Nanobody mutations at a helix of a Schleiferilactobacillus cysteine desulfurase

A phenylalanine, set among acidic and polar side chains on one helix, marked the centre of the binding site. The target was a cysteine desulfurase from Schleiferilactobacillus, possibly a single domain of it, and the binder was a nanobody. Every structure and binding outcome here was computed rather than measured.

Target sequence: MAIKPVAKVTGDSVSYKLSAGIKRYALMDVGFQETRAGNFQYDRSLSTEGPYSPSFRLKITIAKDFSGLQMTTTDVSGLRAVNIFQKKETQGAVEQYHFLIDNLIERDILEPVK

Starting nanobody: QLQLVESGGGLVQPGGSLRLSCEASGFTLDSYFNYWYRQAPGKQRELVAFILRRGATGYADSVKGRFTISRDNAKNTVYLQMNSLRPEDTAIYYCVTVDITEGSLRRYWGKGTPVTVSS

The predicted pose of the binder on its target:
């Protein structure tokens, strides 16, 4: 919802903050796009069936000054937040979410809090 | 052709140890993220351990201190050393490799190796 120094998607037990080593080029390499306001936006399918299958989405917004982030998991429209952790049928989306987050951690974009 | 072959599973008594191996062919393991997952009958599969390209590792809370993931690049093999095994560790163990260079992350799963911990 709002950009804050620490963010967590609904249902996750782990919160994240921006890495102190965050760089614009790493954001571009992993697929963030710059918005008109100068923020960085990331929007990825949580599908295990391929990029064109309807699926939940992981959305991340990072402030242009790297002061904070927002994270949400949504339905296929990208507009309605959903809790992917509550249902057994969404386990594939949770696995994909963690694979995407692990990539962001390795690229020095995110760090887990606690 | 990309293949992952797990081995080293079997029957072991509680308190025992096993070492699982995952040998890759058709690609170099250290260019990818490597995971061990497990699935017990009637349960959802769960993460056990991972090792990233730069060597960072992580573990599920249920196995911390007992299991160790490692990678031998010369043998193109990922290992899971499982010590102090418990009956609740009984599951089929899967090696998983994730290719992060694609726009939609691609995952490759082995066929699994069964582990039974029972007296």
């Amino acid at each position: 919802m709002a950009i804050k120094p620490v963010a967590k998607v609904t249902g996750d037990s782990v919160s994240y903050k921006l890495s102190a080593g965050i760089k614009r080029y790493a954001l571009m390499d992993v697929g963030f796009q710059e918005t008109r306001a100068g923020n960085f936006q990331y929007d990825r399918s949580l599908s295990t069936e391929g990029p064109y299958s309807p699926s939940f989405r992981l959305k991340i917004t990072i402030a242009k000054d790297f002061s904070g982030l927002q994270m949400t998991t949504t339905d296929v429209s990208g507009l309605r937040a959903v809790n992917i952790f509550q249902k057994k049928e969404t386990q594939g989306a949770v696995e994909q979410y963690h694979f995407l987050i692990d990539n962001l951690i390795e690229r020095d974009i995110l760090e887990p809090v606690k | 052709q990309l293949q992952l072959v797990e081995s080293g599973g079997g029957l072991v008594q509680p308190g025992g140890s096993l070492r699982l191996s995952c040998e890759a062919s058709g690609f170099t393991l250290d260019s990818y993220f490597n995971y061990w997952y497990r699935q017990a009958p009637g349960k959802q599969r769960e993460l056990v351990a991972f090792i990233l390209r730069r060597g960072a590792t992580g573990y599920a809370d249920s196995v911390k201190g007992r299991f160790t993931i490692s990678r031998d690049n010369a043998k193109n093999t990922v290992y899971l050393q499982m010590n102090s095994l418990r009956p609740e560790d009984t599951a089929i163990y899967y090696c998983v490799t994730v290719d992060i260079t694609e726009g939609s992350l691609r995952r490759y799963w082995g066929k699994g190796t069964p582990v039974t911990v029972s007296s």

Numbering ran sequentially along each chain, without an antibody scheme. Initially, binder Tyr35, Tyr37, Val98, Leu105 and Arg107 surrounded target Phe99, while CDR2 met target Glu106 and Asp108. Each step mutated the incumbent, the best binder so far, and mutations were kept only where stated.

1. Binding by the glutamate 102 to arginine variant was predicted to trail that of the incumbent. This CDR3 glutamate had made no lasting target contact, and the variant could not be placed reliably, so contacts did not explain the loss.

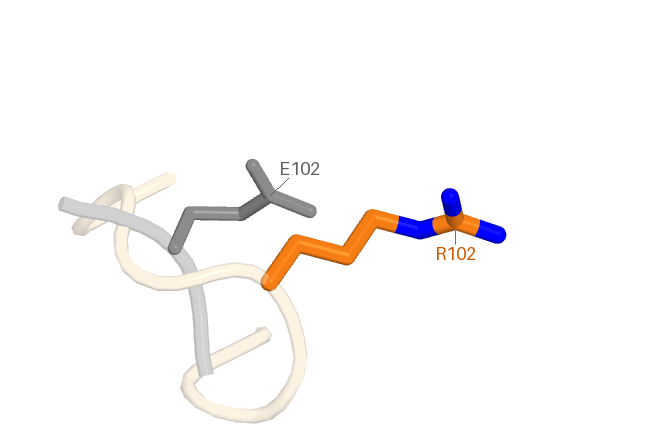
Glutamate 102 (gray) to arginine (orange), overlaid on the earlier pose, with no target residue (otherwise blue) near enough to draw. Only one of the repeated predictions is pictured each time, with dashes for its possible hydrogen bonds; only those that persist from model to model count as bonds in the text.

2. In terms of predicted binding, arginine 53 to tyrosine was a setback. This CDR2 arginine had engaged target Glu106 through packing, a backbone hydrogen bond and a salt bridge. The variant's pose was uncertain, but neutral tyrosine could not have replaced the charge pairing.

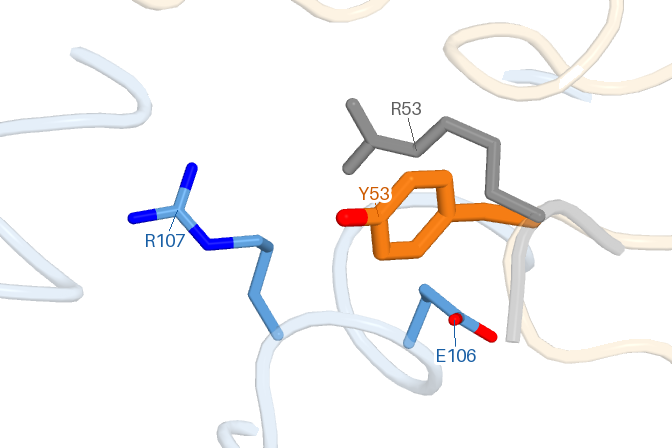
Arginine 53 to tyrosine, beside target Glu106 and Arg107.

3. With arginine 107 changed to aspartate, the binder's hold was expected to loosen greatly. The CDR3 arginine had rested against target Thr48 and Phe99, paired with Glu95 and hydrogen-bonded to Gln96. No dependable pose emerged, though an acid near target Glu95 plausibly brought repulsion.

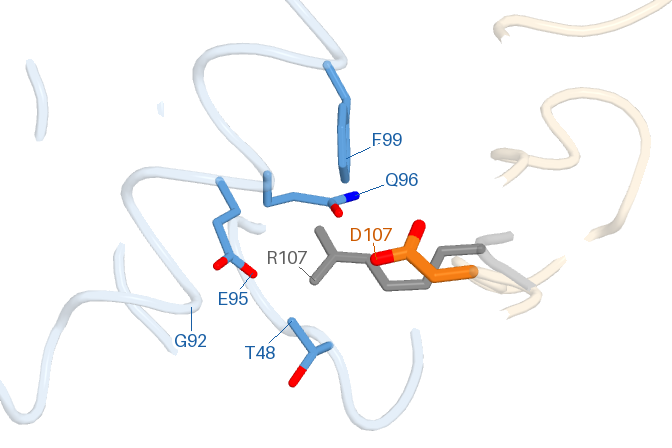
Arginine 107 to aspartate, overlaid on the earlier pose near target Glu95, Gln96 and Phe99.

4. The computed effect on affinity of arginine 53 to glutamate with arginine 54 to tryptophan was detrimental. These arginines had formed salt bridges with target Glu106 and Asp108, respectively. Making the loop negative probably suited that acidic patch poorly, but the pose was unresolved and the mutations were not separated.

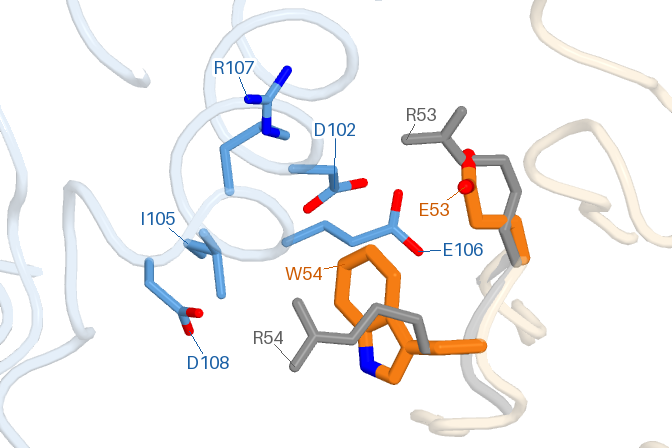
Arginine 53 to glutamate and arginine 54 to tryptophan, overlaid on the earlier pose near target Glu106 and Asp108.

5. Arginine 53 to methionine was expected to lower affinity. Methionine offered a long, flexible chain but no charge for target Glu106. Its placement was uncertain, yet alongside the tyrosine result, the loss suggested that bulk alone was insufficient here.

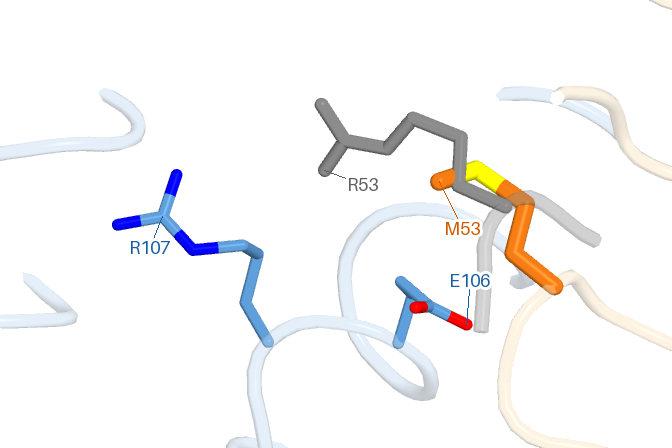
Arginine 53 to methionine, beside target Glu106 and Arg107.

6. Once leucine 52 to glutamate was introduced, the modelled interaction weakened. This CDR2 leucine had lain against target Asp102 and Glu106. A further carboxylate between them was probably repelled, although no trustworthy pose showed it.

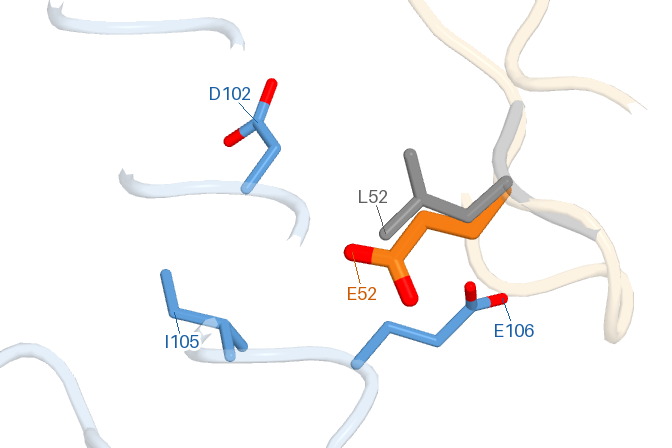
Leucine 52 to glutamate, overlaid on the earlier pose near target Asp102, Ile105 and Glu106.

7. Predicted binding by the arginine 54 to serine variant fell below the incumbent's. Arginine had packed against and hydrogen-bonded to target Glu106 while pairing with Asp108. Serine was not reliably placed, but seemed ill suited to that role, being short and uncharged.

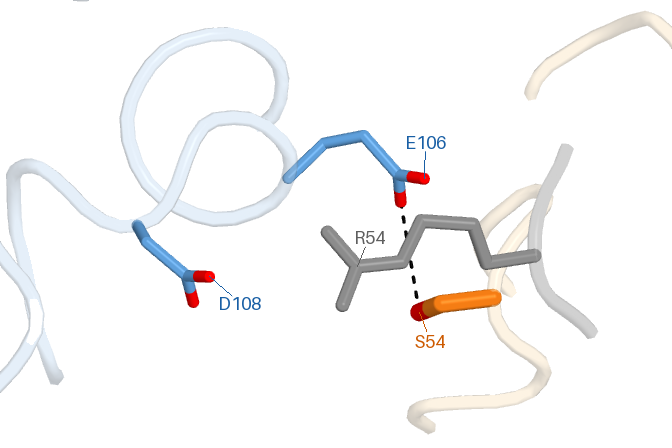
Arginine 54 to serine, beside target Glu106 and Asp108.

8. For computed binding, phenylalanine 33 to isoleucine with isoleucine 100 to serine was a move backward. Binder Phe33 in CDR1 had covered target Asp102, Asn103 and Glu106, and binder Ile100 in CDR3 had also touched that asparagine. Smaller side chains may have cost packing, but the pose and each mutation's share remained unknown.

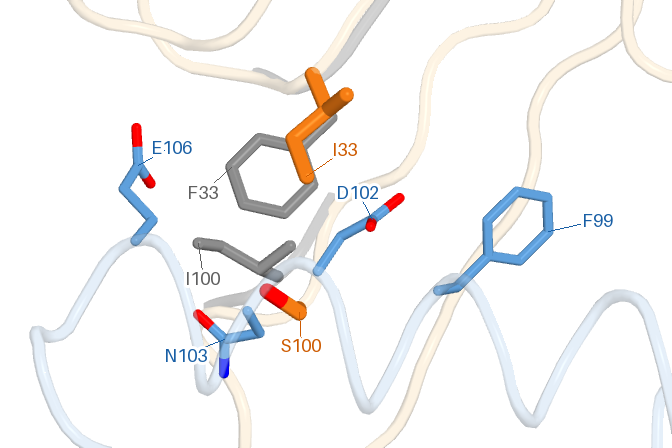
Phenylalanine 33 to isoleucine and isoleucine 100 to serine, overlaid on the earlier pose near target Asp102 and Asn103.

9. With isoleucine 100 changed to asparagine, the binder's hold was predicted to loosen. Isoleucine had leaned on target Asn103, whereas the variant had no clear pose. The result suggested that nonpolar packing served this position better, even opposite a polar residue.

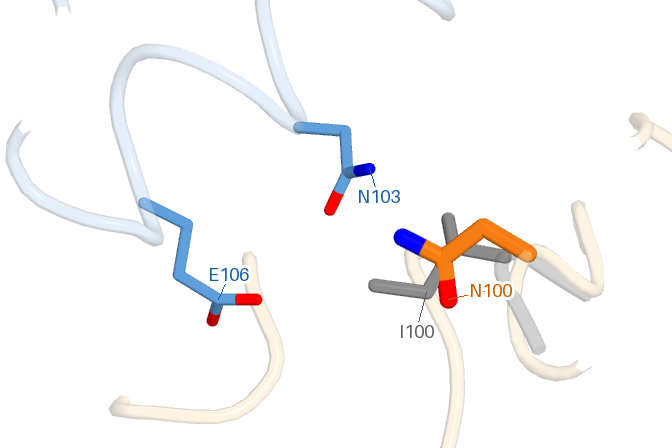
Isoleucine 100 to asparagine, overlaid on the earlier pose near target Asn103 and Glu106.

10. The predicted effect on affinity of arginine 107 to alanine was beneficial, and this variant became the incumbent. Alanine still touched target Phe99 but gave up Thr48, the Glu95 salt bridge and the Gln96 hydrogen bond. Binder Arg53 also came near the like-charged target Arg107, so the contacts did not explain the gain. Perhaps a small, neutral group fitted better beside the ring, and aspartate had suffered from its own charge more than from arginine's removal.

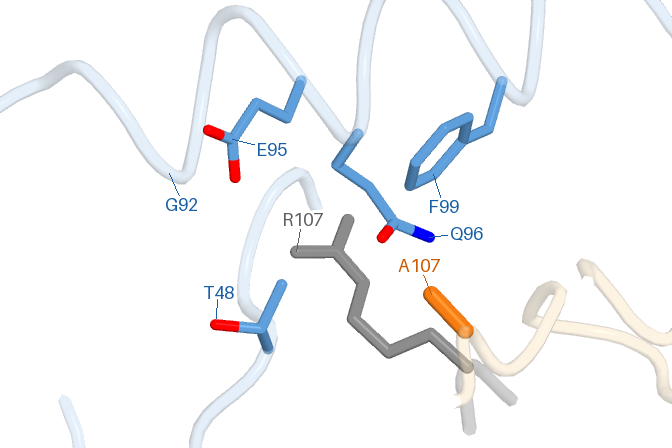
Arginine 107 to alanine, beside target Thr48, Glu95, Gln96 and Phe99.

11. Phenylalanine 33 to methionine was expected to raise affinity, and it was carried forward. Methionine retained packing against target Asp102 and Asn103 but not Glu106. Binder Arg53 gained a hydrogen bond to target Asn103, while binder Gln44 lost touch with target Gln91. A flexible chain may have let neighbouring residues settle better than the rigid ring had.

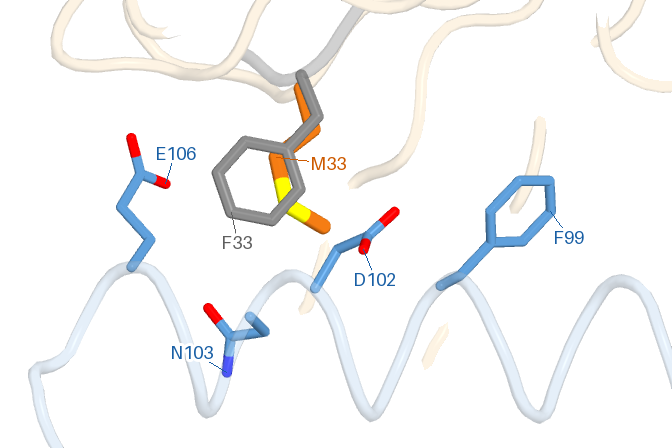
Phenylalanine 33 to methionine, beside target Asp102, Asn103 and Glu106.

12. Once tyrosine 35 to phenylalanine and leucine 105 to tyrosine were introduced, the predicted interaction weakened sharply. Binder Tyr35 in CDR1 had packed against target Phe99 and Asp102, hydrogen-bonding to the latter, and binder Leu105 in CDR3 had met target Phe99 and Leu100. Without a reliable pose, the missing hydroxyl, crowding by the new ring, or both could have been responsible.

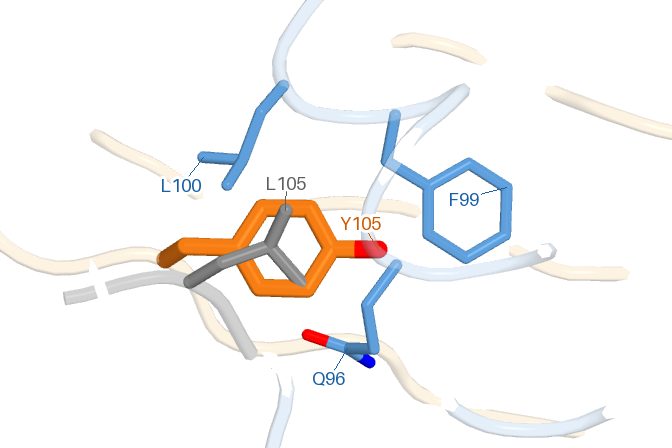
Leucine 105 to tyrosine, overlaid on the earlier pose near target Gln96, Phe99 and Leu100.

13. Binding by the variant with aspartate 30 to serine and glutamate 102 to arginine was predicted to surpass the incumbent's, and both mutations were kept. Binder position 30 in CDR1 had no persistent target contact before or after. The new arginine reached target Val30 and made a backbone hydrogen bond to target Arg44, which also exchanged a bond with the backbone of binder Gly103 for one with Thr101. Binder Ile100 and Gln44 gained packing against target Phe99 and Gln91, respectively. Since the same arginine had fared worse in step 1, the gain may have depended on the serine or the intervening mutations.

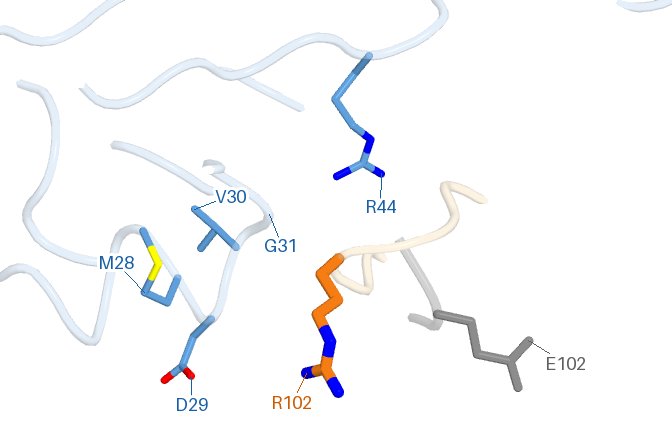
Glutamate 102 to arginine near target Val30 and Arg44, with the old binder overlaid on the new pose.

14. In terms of predicted binding, tyrosine 35 to phenylalanine with arginine 54 to leucine was a large loss. The new phenylalanine packed against target Phe99 and Asp102 but lacked the hydrogen bond. Leucine kept only a backbone hydrogen bond to target Glu106, forfeiting the Asp108 salt bridge. Both polar losses plausibly mattered, though neither mutation was tested alone.

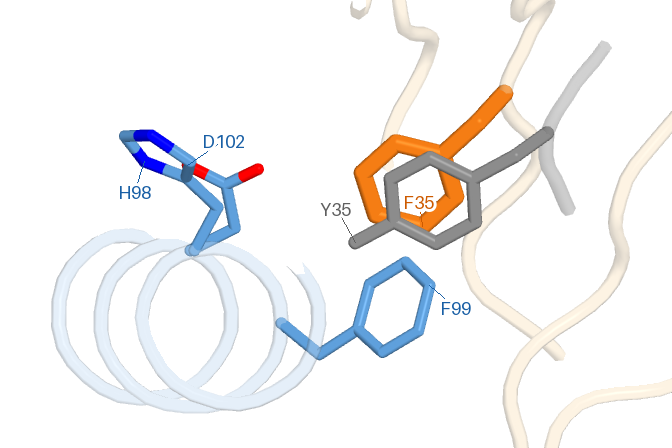
Tyrosine 35 to phenylalanine, beside target His98, Phe99 and Asp102.

15. With arginine 54 to glutamine and valine 98 to alanine present, the modelled hold loosened greatly. Glutamine stayed against target Glu106 but lost the bond to its backbone and the Asp108 salt bridge. Alanine in CDR3 still touched target Phe99, now joined by binder Val96. However, binder Ile100 left that ring, and binder Thr101 and Arg102 lost their bonds to target Arg44. Lost charge and a shifted CDR3 may both have contributed.

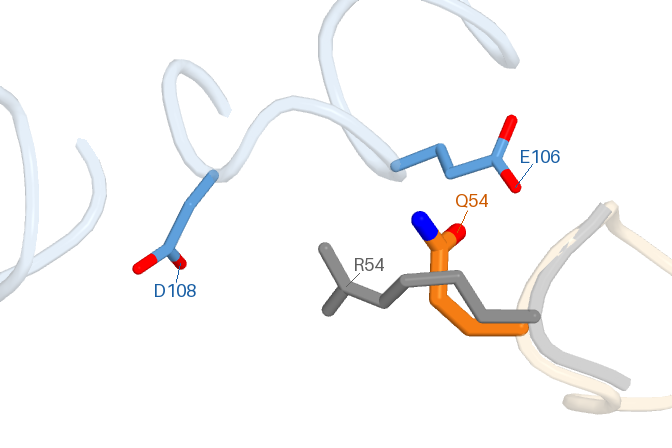
Arginine 54 to glutamine, beside target Glu106 and Asp108.

16. The expected effect on affinity of isoleucine 100 to histidine was detrimental. Histidine kept contact with target Leu100 and Asn103 but traded packing against Phe99 for a hydrogen bond to its backbone. Binder Thr101, Arg102 and Ser104 lost their backbone bonds to target Arg44. As with asparagine, a more polar residue appeared to serve this position less well.

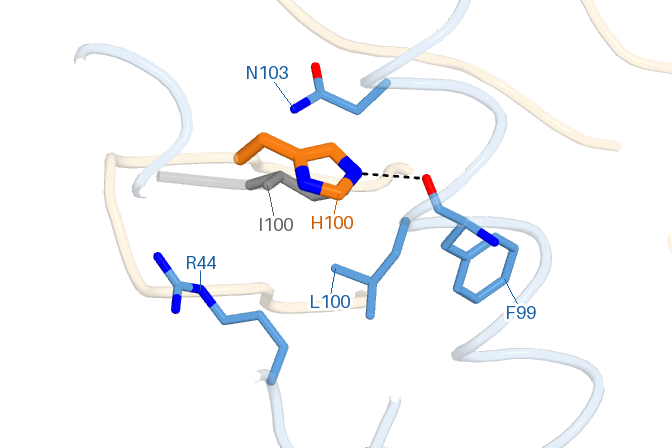
Isoleucine 100 to histidine, beside target Arg44, Phe99, Leu100 and Asn103.

The best design came from step 13, carried Ser30, Met33, Arg102 and Ala107, and was predicted to bind far better than the start, with a confidently modelled interface.

Final nanobody: QLQLVESGGGLVQPGGSLRLSCEASGFTLSSYMNYWYRQAPGKQRELVAFILRRGATGYADSVKGRFTISRDNAKNTVYLQMNSLRPEDTAIYYCVTVDITRGSLRAYWGKGTPVTVSS

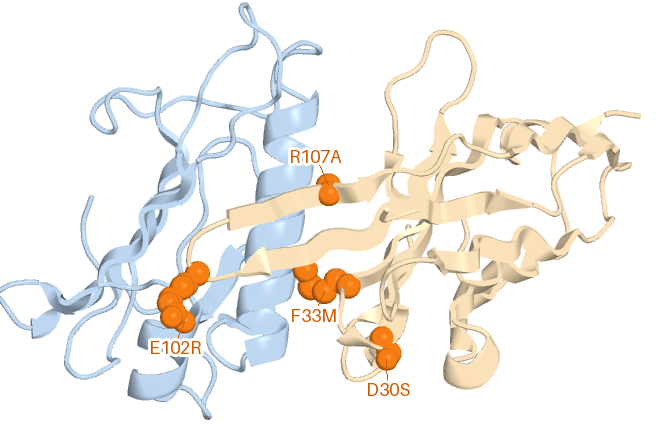
The final complex, with the target pale blue, the binder pale orange and side chains differing from the start as orange spheres.

The predictions favored a largely nonpolar collar around target Phe99, built from binder Tyr35, Tyr37, Val98, Ile100, Leu105 and a small Ala107, with the Tyr35 hydroxyl reaching target Asp102. They also favored arginines at binder positions 53 and 54, facing target Glu106 and Asp108, with leucine at 52 and flexible methionine at 33. Binder Arg45 paired with target Glu95 but was never varied, and the CDR3 backbone bonded to target Arg44. The binder changes to avoid, by these predictions, were acids at 52 or 107, loss of either CDR2 arginine, polar residues at 100 and, judging only from paired mutations, removal of the Tyr35 hydroxyl.